User: What is the target, and where does the binder sit on it?

Advisor: It is an ATP-dependent DNA helicase from Asteroideae, possibly just one domain. The site is a largely hydrophobic helical surface near the N-terminus, with an adjoining, more polar loop. All structures and binding changes here come from computer prediction, with none measured experimentally.

User: The target sequence is: MFGQQLRDVFVTILMFCDVSRSLKLCEENWEFLSEDILHKKRKMFDYPNLELTDEQLQNYCLVEIQELLNRYERSLQDFQDLPLPDPMLLTNMDNRLIREALDYDMKKSKIEHQELHSLLNPEQRLIYEEVIEPVNGKKGNFYFVYGPGGTGKTFLYNTIISWLRSERKIMLNCRRIFRRENGT

The starting design, a 90-residue minibinder, is: SEEDEEEIERRVERLRAIFEKLAAGERISKEELEALLQAPARDPDGRAREAAAKALGGMSDEQVEQLSAMLASQFKGYSEEEIDRAIARL

Backbone model:
Amino acid sequence: MFGQQLRDVFVTILMFCDVSRSLKLCEENWEFLSEDILHKKRKMFDYPNLELTDEQLQNYCLVEIQELLNRYERSLQDFQDLPLPDPMLLTNMDNRLIREALDYDMKKSKIEHQELHSLLNPEQRLIYEEVIEPVNGKKGNFYFVYGPGGTGKTFLYNTIISWLRSERKIMLNCRRIFRRENGT
Amino acid sequence: SEEDEEEIERRVERLRAIFEKLAAGERISKEELEALLQAPARDPDGRAREAAAKALGGMSDEQVEQLSAMLASQFKGYSEEEIDRAIARL
């Protein structure tokens, strides 16, 4: 991805070469500077259908540049003509992206569950129904902790997990991202 | 030593030549890009220089040309005073 490499070079030049027209650099090259950001956000939220406007991309790009500058104890504020990322816009965007990613995960898990459930053999189906029956009787609450057999690779285990994710009873992938952003 | 001071002066002259090319809108070579990115003296751990070298080393020939064009566009029309300030910060 050229965008990450370009941002590293841009930050070096910005810090050390006294660029008098740093706004021009952003305006003329923002597409290249932000080239990988949509892909990074889709991966971060596990949401391949995520879309971003040009304004949203520019703001996330500015955050990436700010983070690079911070590694060297500098800030976008040190550069008089550069815009600052809008913290309210970014917070609202992150909250929206989290909700959309959770909705996508729920729908994907529902499809995956339907597929895996249809492939259960009779013995697996009996176990599945014994495990799930107590959970479904307590809608909206999940109290049963299913102890793993050590690997978590069993077809039955994945079928159960896909159901639990489709009903928003567990959020394994998004929980880490959600906690980092909401723990403040 | 006095030989070290002469080497520093040669580096400054090379950097000025690079900035003069960029100010004229001319593209620079990969070697000139490397010299520019390795110039910062205020990088005490070498962290910024190392990151820049890794980034440049991971670029294809087409990406290096695109970076060179970007820099030429950025610095095009710089005055001698602007070039002097840029070099002084290094």
């Amino acid at each position: 991805m050229f965008g990450q490499q370009l941002r590293d070079v841009f930050v070096t030049i910005l810090m050390f070469c006294d660029v008098s027209r740093s706004l021009k650099l952003c305006e003329e090259n923002w597409e290249f500077l932000s080239e990988d950001i949509l892909h990074k956000k889709r991966k971060m939220f596990d949401y391949p259908n995520l879309e971003l406007t040009d304004e949203q991309l520019q703001n996330y790009c500015l955050v990436e540049i700010q983070e690079l500058l911070n590694r060297y104890e500098r800030s976008l504020q040190d550069f008089q003509d550069l815009p600052l990322p809008d913290p309210m816009l970014l917070t609202n965007m992150d909250n929206r992206l989290i909700r959309e990613a959770l909705d996508y995960d729920m729908k994907k898990s529902k499809i995956e569950h339907q597929e895996l459930h249809s492939l259960l053999n009779p013995e697996q189906r009996l176990i599945y129904e014994e495990v799930i029956e107590p959970v479904n009787g307590k809608k909206g609450n999940f109290y049963f902790v299913y102890g793993p057999g050590g690997t978590g690779k069993t077809f039955l285990y994945n079928t159960i997990i896909s159901w639990l994710r489709s009903e928003r009873k567990i959020m394994l992938n998004c929980r880490r991202i959600f906690r980092r952003e909401n723990g403040t | 030593s006095e030989e070290d001071e002469e080497e520093i002066e040669r580096r400054v002259e090379r950097l000025r030549a690079i900035f003069e090319k960029l100010a004229a809108g001319e593209r620079i070579s990969k070697e000139e890009l490397e010299a520019l990115l390795q110039a910062p003296a205020r990088d005490p751990d070498g962290r910024a220089r190392e990151a820049a070298a890794k980034a440049l080393g991971g670029m294809s020939d087409e990406q290096v040309e695109q970076l060179s064009a970007m820099l030429a566009s950025q610095f095009k029309g710089y005055s001698e005073e602007e070039i002097d300030r840029a070099i002084a910060r290094l």

The first step is p.Arg89Gln, in the binder's fifth helix, where arginine rests against target Asp18. What happens?

Advisor: The predicted effect is strongly negative, and the variant has no reliable pose. Losing a positive charge beside the aspartate may matter in this sequence. The starting design remains the parent sequence, the best so far, on which each edit is made.

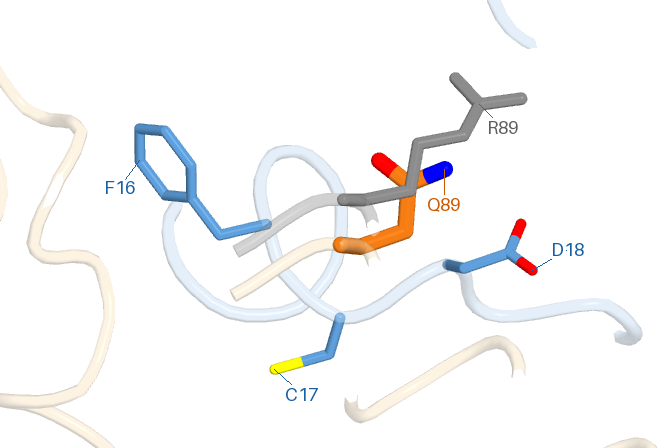
Close-up of p.Arg89Gln near target Phe16, Cys17 and Asp18, with the old side chain gray, the new one orange and target residues blue. In every panel, a dashed line is a polar contact in that particular model; the description keeps to bonds found in a majority of the models.

User: Binder Met59, in a loop, lies against target Phe2 and Gln5. What about p.Met59Gly?

Advisor: It is a far poorer predicted binder, which the model cannot place with confidence. Glycine probably leaves Phe2 less covered and loosens the loop.

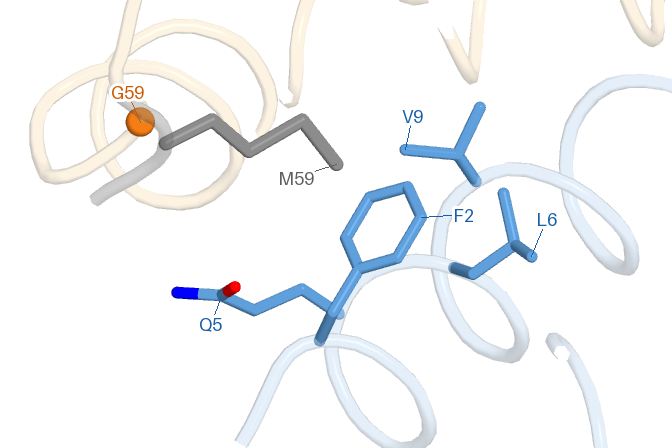
The p.Met59Gly variant, overlaid on the earlier pose, near target Phe2, Gln5, Leu6 and Val9.

User: In the binder's third helix, Arg47 hydrogen-bonds to the backbone of target Arg71 and packs against Tyr72. How does p.Arg47Lys fare?

Advisor: The modelled interface improves, and this becomes the parent sequence. Lysine only grazes Tyr72, but binder Leu36, Asp43 and Met59 gain contacts with target Ile13, Phe16 and Val9, respectively, while Leu37 and Pro40 lose some. Releasing the arginine's hold may let the binder settle differently.

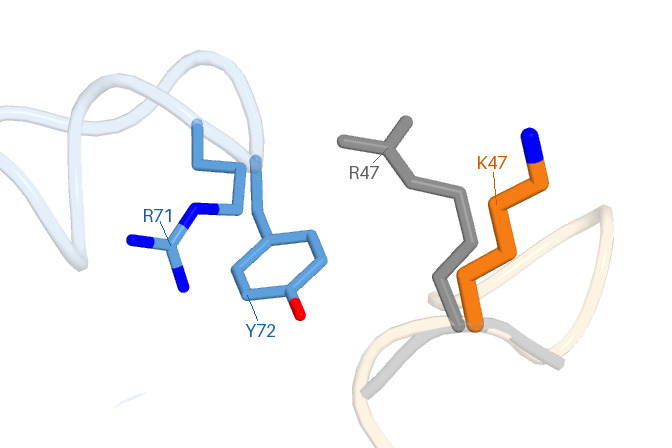
The p.Arg47Lys edit beside target Arg71 and Tyr72.

User: Binder Arg89 now touches target Cys17 and Asp18, close to the like charge of target Arg74. What does p.Arg89Gln do here?

Advisor: The modelled interaction gets much weaker, with no dependable pose. Any relief of repulsion seems insufficient to replace what arginine supplies in this background.

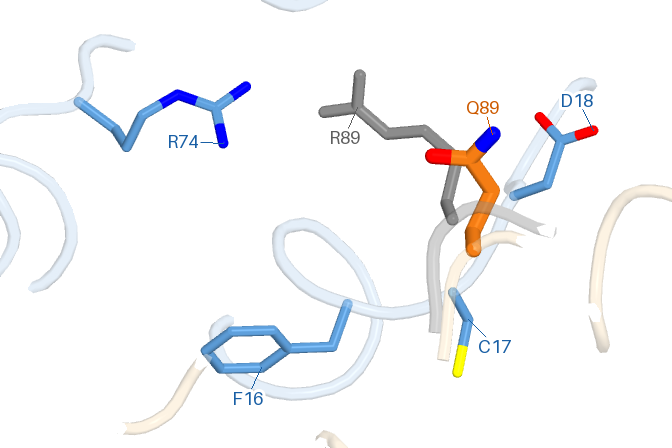
The p.Arg89Gln edit near target Phe16, Cys17, Asp18 and Arg74.

User: The next step pairs p.Arg89Asn, at that same spot, with p.Met70Tyr. Met70, in the binder's fourth helix, nestles among target Leu6, Phe10, Asn29 and Leu33.

Advisor: The pair is predicted to bind far worse and yields no trustworthy pose. A rigid ring may not fit where flexible methionine does, but losing Arg89 could account for the result by itself.

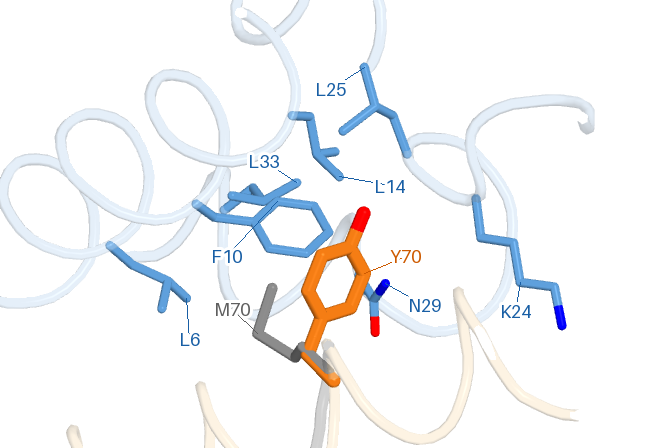
The p.Met70Tyr edit, overlaid on the earlier pose, among target Leu6, Phe10, Asn29 and Leu33.

User: Glu82, in the binder's fifth helix, hydrogen-bonds to target Ser20 and forms a salt bridge with Arg21. What follows from p.Glu82Asp?

Advisor: The modelled interface deteriorates sharply. Aspartate makes no consistent target contact, and binder Leu36 and Leu37 leave target Ile13. The charge is the same, but being one carbon shorter probably puts the loop partners out of reach.

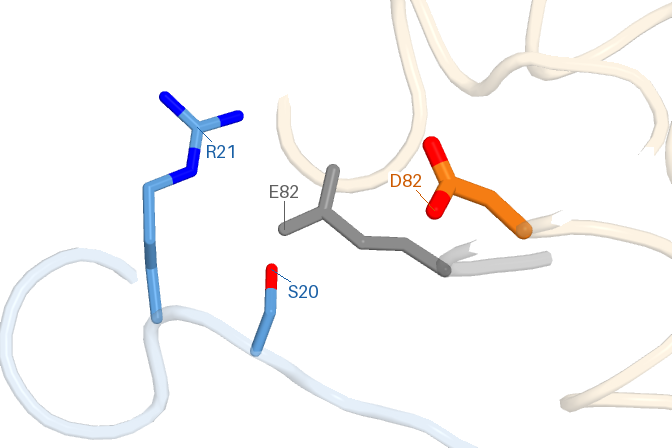
The p.Glu82Asp edit near target Ser20 and Arg21.

User: Ala55, in the binder's third helix, sits against target Gln5. And p.Ala55Leu?

Advisor: This is a much poorer predicted binder, lacking a confident placement. The helices may approach too closely here to admit leucine.

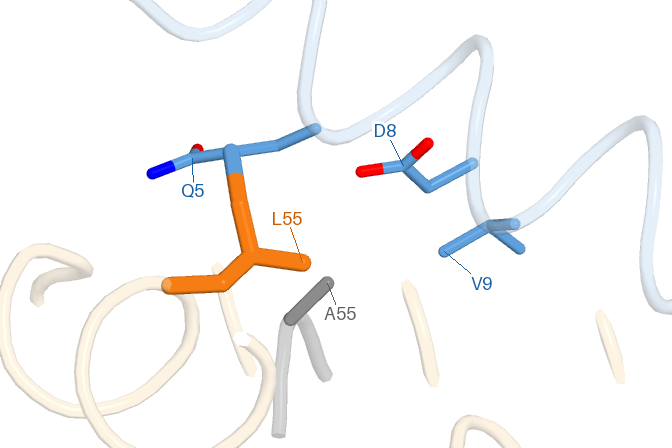
The p.Ala55Leu edit facing target Gln5, Asp8 and Val9.

User: What about p.Arg85Gln with p.Arg89Leu? Binder Arg85 brushes target Asp18 and Ser20, while Arg89 lies on Cys17 and Asp18.

Advisor: The predicted effect is heavily negative, and the pose is unresolved. Removing two positive charges near Asp18 may be costly, though the edits' shares cannot be separated.

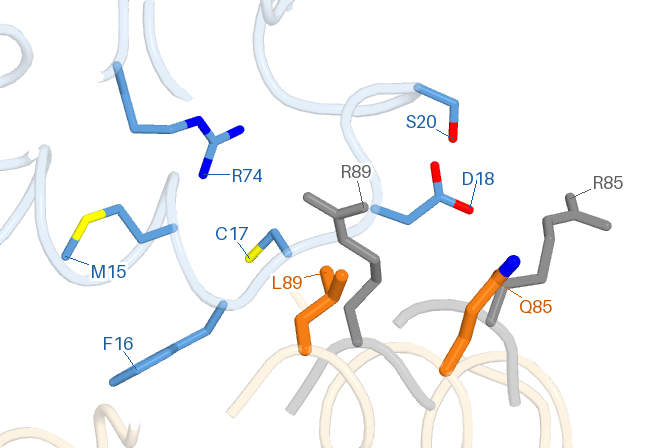
The p.Arg85Gln and p.Arg89Leu edits near target Cys17, Asp18, Ser20 and Arg74.

User: Now p.Gln66Ile comes with p.Glu82Asp. Gln66, in the binder's fourth helix, touches target Phe2 and Phe32, and Glu82 bonds to Ser20 and Arg21.

Advisor: The combination is a better predicted binder, and both edits enter the parent sequence. Ile66 contacts the same two phenylalanines, while Asp82 just skims target Val19. Binder Gln74 gains a hydrogen bond to target Asp18, and binder Ser73 loses its bonds to Lys24 and Glu28. Since p.Glu82Asp alone fares badly in the same parent sequence, isoleucine appears to make the difference, plausibly because a nonpolar side chain suits two aromatic rings.

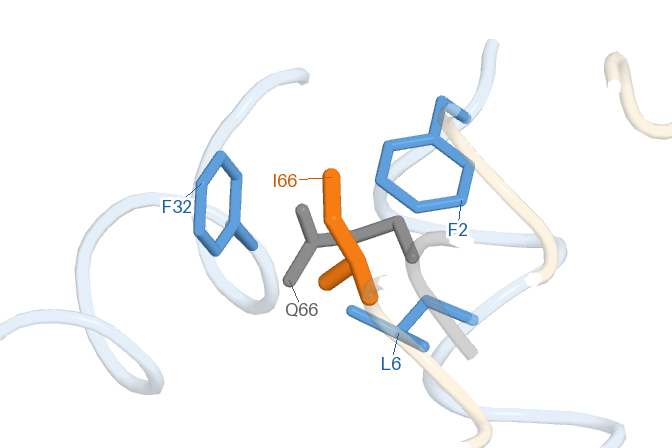
The p.Gln66Ile edit beside target Phe2, Leu6 and Phe32.

User: How about p.Leu36Phe plus p.Ala55Val? Leu36, in the binder's second helix, contacts target Ile13, and Ala55 contacts Gln5.

Advisor: The modelled interaction gets far weaker. The pose shifts, with Phe36 lying on target Thr12 and Phe16, and Val55 still at Gln5. Added bulk may displace the binder, but either edit could be responsible.

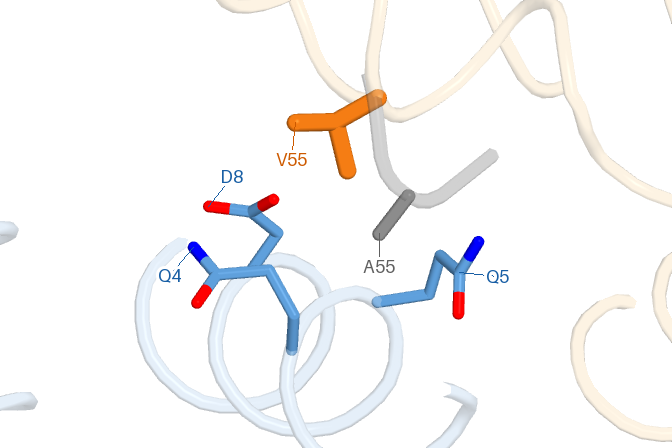
The p.Ala55Val edit near target Gln4, Gln5 and Asp8, with the old binder overlaid on the new pose.

User: Gln74, in the binder's fourth helix, packs against target Leu14 and Leu23, and hydrogen-bonds to Asp18 and the backbone of Ser22 and Lys24. What does p.Gln74Leu do?

Advisor: It is predicted to bind worse. Leucine touches target Val19, Arg21 and Leu25, with a backbone hydrogen bond to Arg21. Its side chain cannot form hydrogen bonds, and the new packing probably compensates only partly.

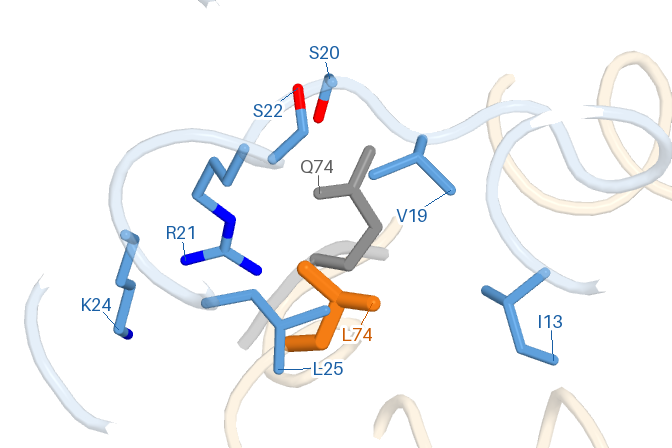
The p.Gln74Leu edit near target Val19, Arg21, Ser22, Lys24 and Leu25.

User: Consider p.Leu71Val with p.Tyr78Gly. Binder Leu71 covers target Phe10 and Ile13. Tyr78, in a binder loop, hydrogen-bonds to target Asp18 and the backbone of Val19, and also leans on that valine.

Advisor: Predicted binding is about the same, so the parent sequence stays. Val71 keeps only Phe10, and Gly78 has no lasting contact. Binder Leu36 picks up target Cys17, and Leu37 picks up Val9 and Thr12, which may offset the losses.

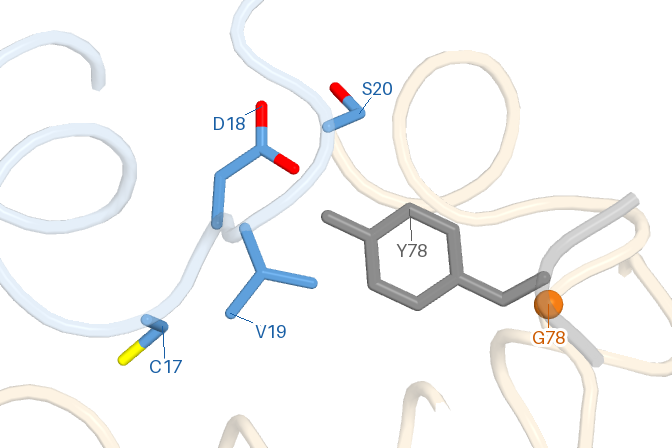
The p.Tyr78Gly edit near target Cys17, Asp18, Val19 and Ser20.

User: Binder Arg85 now rests on target Val19. What comes of p.Arg85Tyr?

Advisor: The modelled interface deteriorates greatly, leaving no credible pose. That light contact does not explain so large a change, though lost charge near target Asp18 or an awkward ring might.

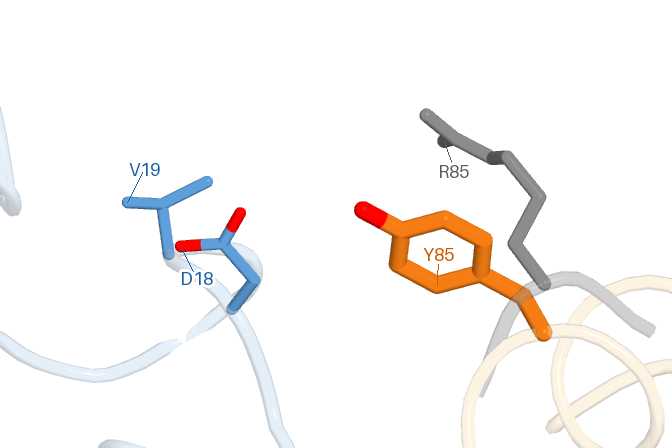
The p.Arg85Tyr edit beside target Asp18 and Val19.

User: What of p.Gln74Gly, replacing the binder glutamine that bonds to target Asp18, Ser22 and Lys24?

Advisor: The predicted effect is strongly negative. Glycine scarcely reaches target Arg21 and Leu25, and binder Leu67 loses target Phe10. Glycine offers neither glutamine's hydrogen bonds nor leucine's packing and can destabilize a helix, which may explain the larger drop.

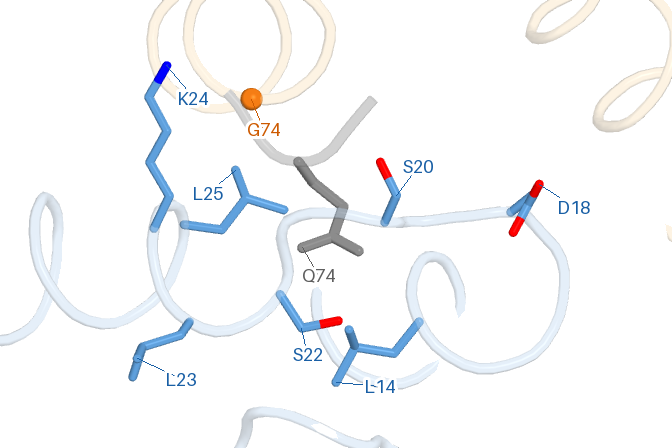
The p.Gln74Gly edit near target Leu14, Asp18, Ser22, Leu23 and Lys24.

User: Binder Arg89 now hydrogen-bonds to the backbone of target Met15 and Asp18, still near target Arg74. How does p.Arg89Gln fare in this parent sequence?

Advisor: The modelled interaction gets stronger, and the edit is carried forward. Gln89 lightly touches the target from Phe16 to Val19, and binder Asp82 now packs against Val19. The same edit is very damaging in both earlier backgrounds, so context matters. Perhaps, with Ile66 and Asp82 present, the pose depends less on arginine, and removing repulsion from target Arg74 pays off.

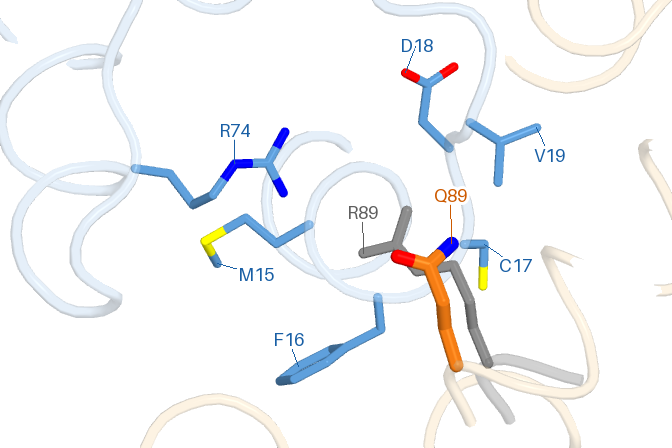
The p.Arg89Gln edit near target Met15, Phe16, Cys17, Asp18, Val19 and Arg74.

User: Leu67, in the binder's fourth helix, fits against target Leu6, Val9 and Phe10. What about p.Leu67Val?

Advisor: It is a poorer predicted binder. Valine touches only target Phe2, and binder Ala52 also loses target Val9. The shorter side chain probably cannot fill this hydrophobic patch.

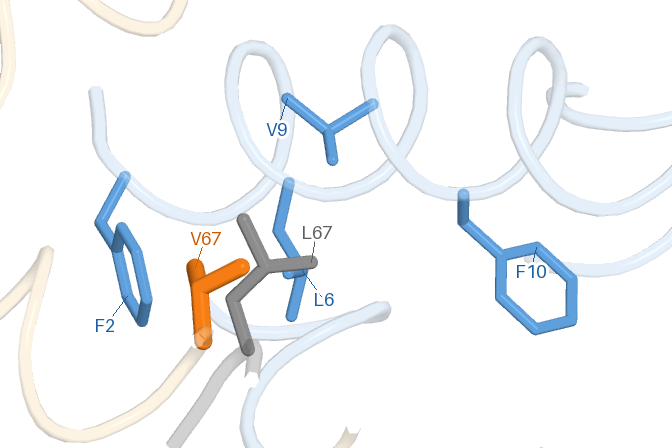
The p.Leu67Val edit among target Phe2, Leu6, Val9 and Phe10.

User: Asp4, in the binder's first helix, has no regular contact with the target. And p.Asp4Ser?

Advisor: The modelled interface is essentially unchanged, and the edit is not kept. Serine makes no steady contact either, as fits a position away from the site.

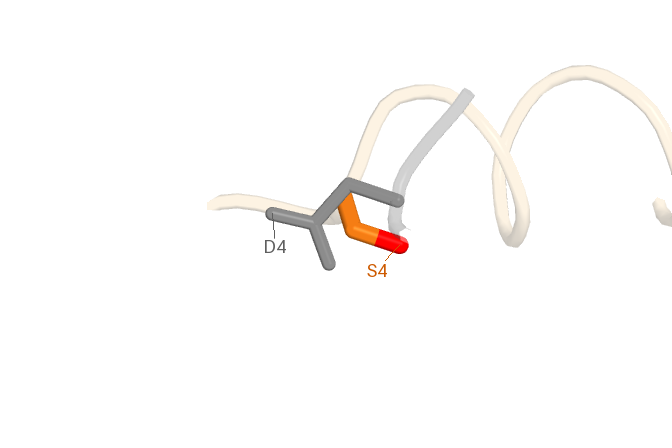
The p.Asp4Ser edit, with no target residue near enough to draw.

User: Which design comes out best overall?

Advisor: The one carrying p.Arg47Lys, p.Gln66Ile, p.Glu82Asp and p.Arg89Gln. It is predicted to bind far better than the start, with a confidently modelled interface.

Its sequence is: SEEDEEEIERRVERLRAIFEKLAAGERISKEELEALLQAPARDPDGKAREAAAKALGGMSDEQVEILSAMLASQFKGYSEEDIDRAIAQL

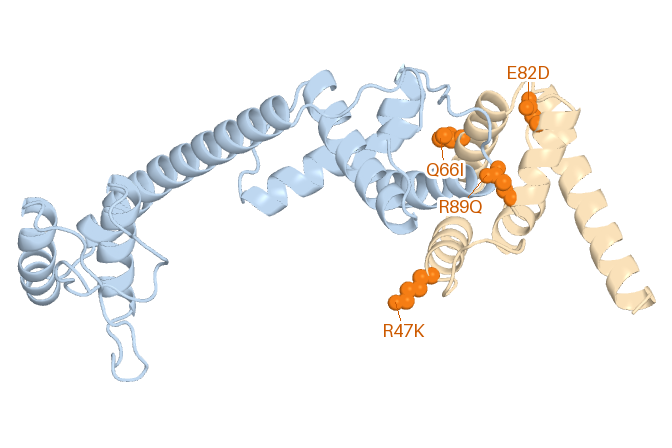
The final complex, with the target pale blue, the binder pale orange and side chains that differ from the start as orange spheres.

User: So what does this target want from a binder?

Advisor: The predictions favor nonpolar side chains with enough reach to cover its helical face. Binder Met59 and Ile66 cover target Phe2, with Ile66 also on Phe32, while Leu67 and Met70 lie over target Leu6 and Phe10. At the target's loop, they favor glutamine at binder position 74, hydrogen-bonding to Asp18 and exposed backbone. Binder Tyr78 also bonds there, but can be lost alongside p.Leu71Val with little predicted change.

At the edges, the model prefers lysine to arginine at binder position 47 and favors keeping Arg85. Two choices are conditional: Asp82 is favored only in company with Ile66, and Gln89 only once both are present.

The predictions argue against shrinking binder positions 59, 67 or 74, and against extra bulk at 55, where alanine sits close to target Gln5. Aromatic rings at binder positions 36 and 70 are also suspect, though each appears only with another edit.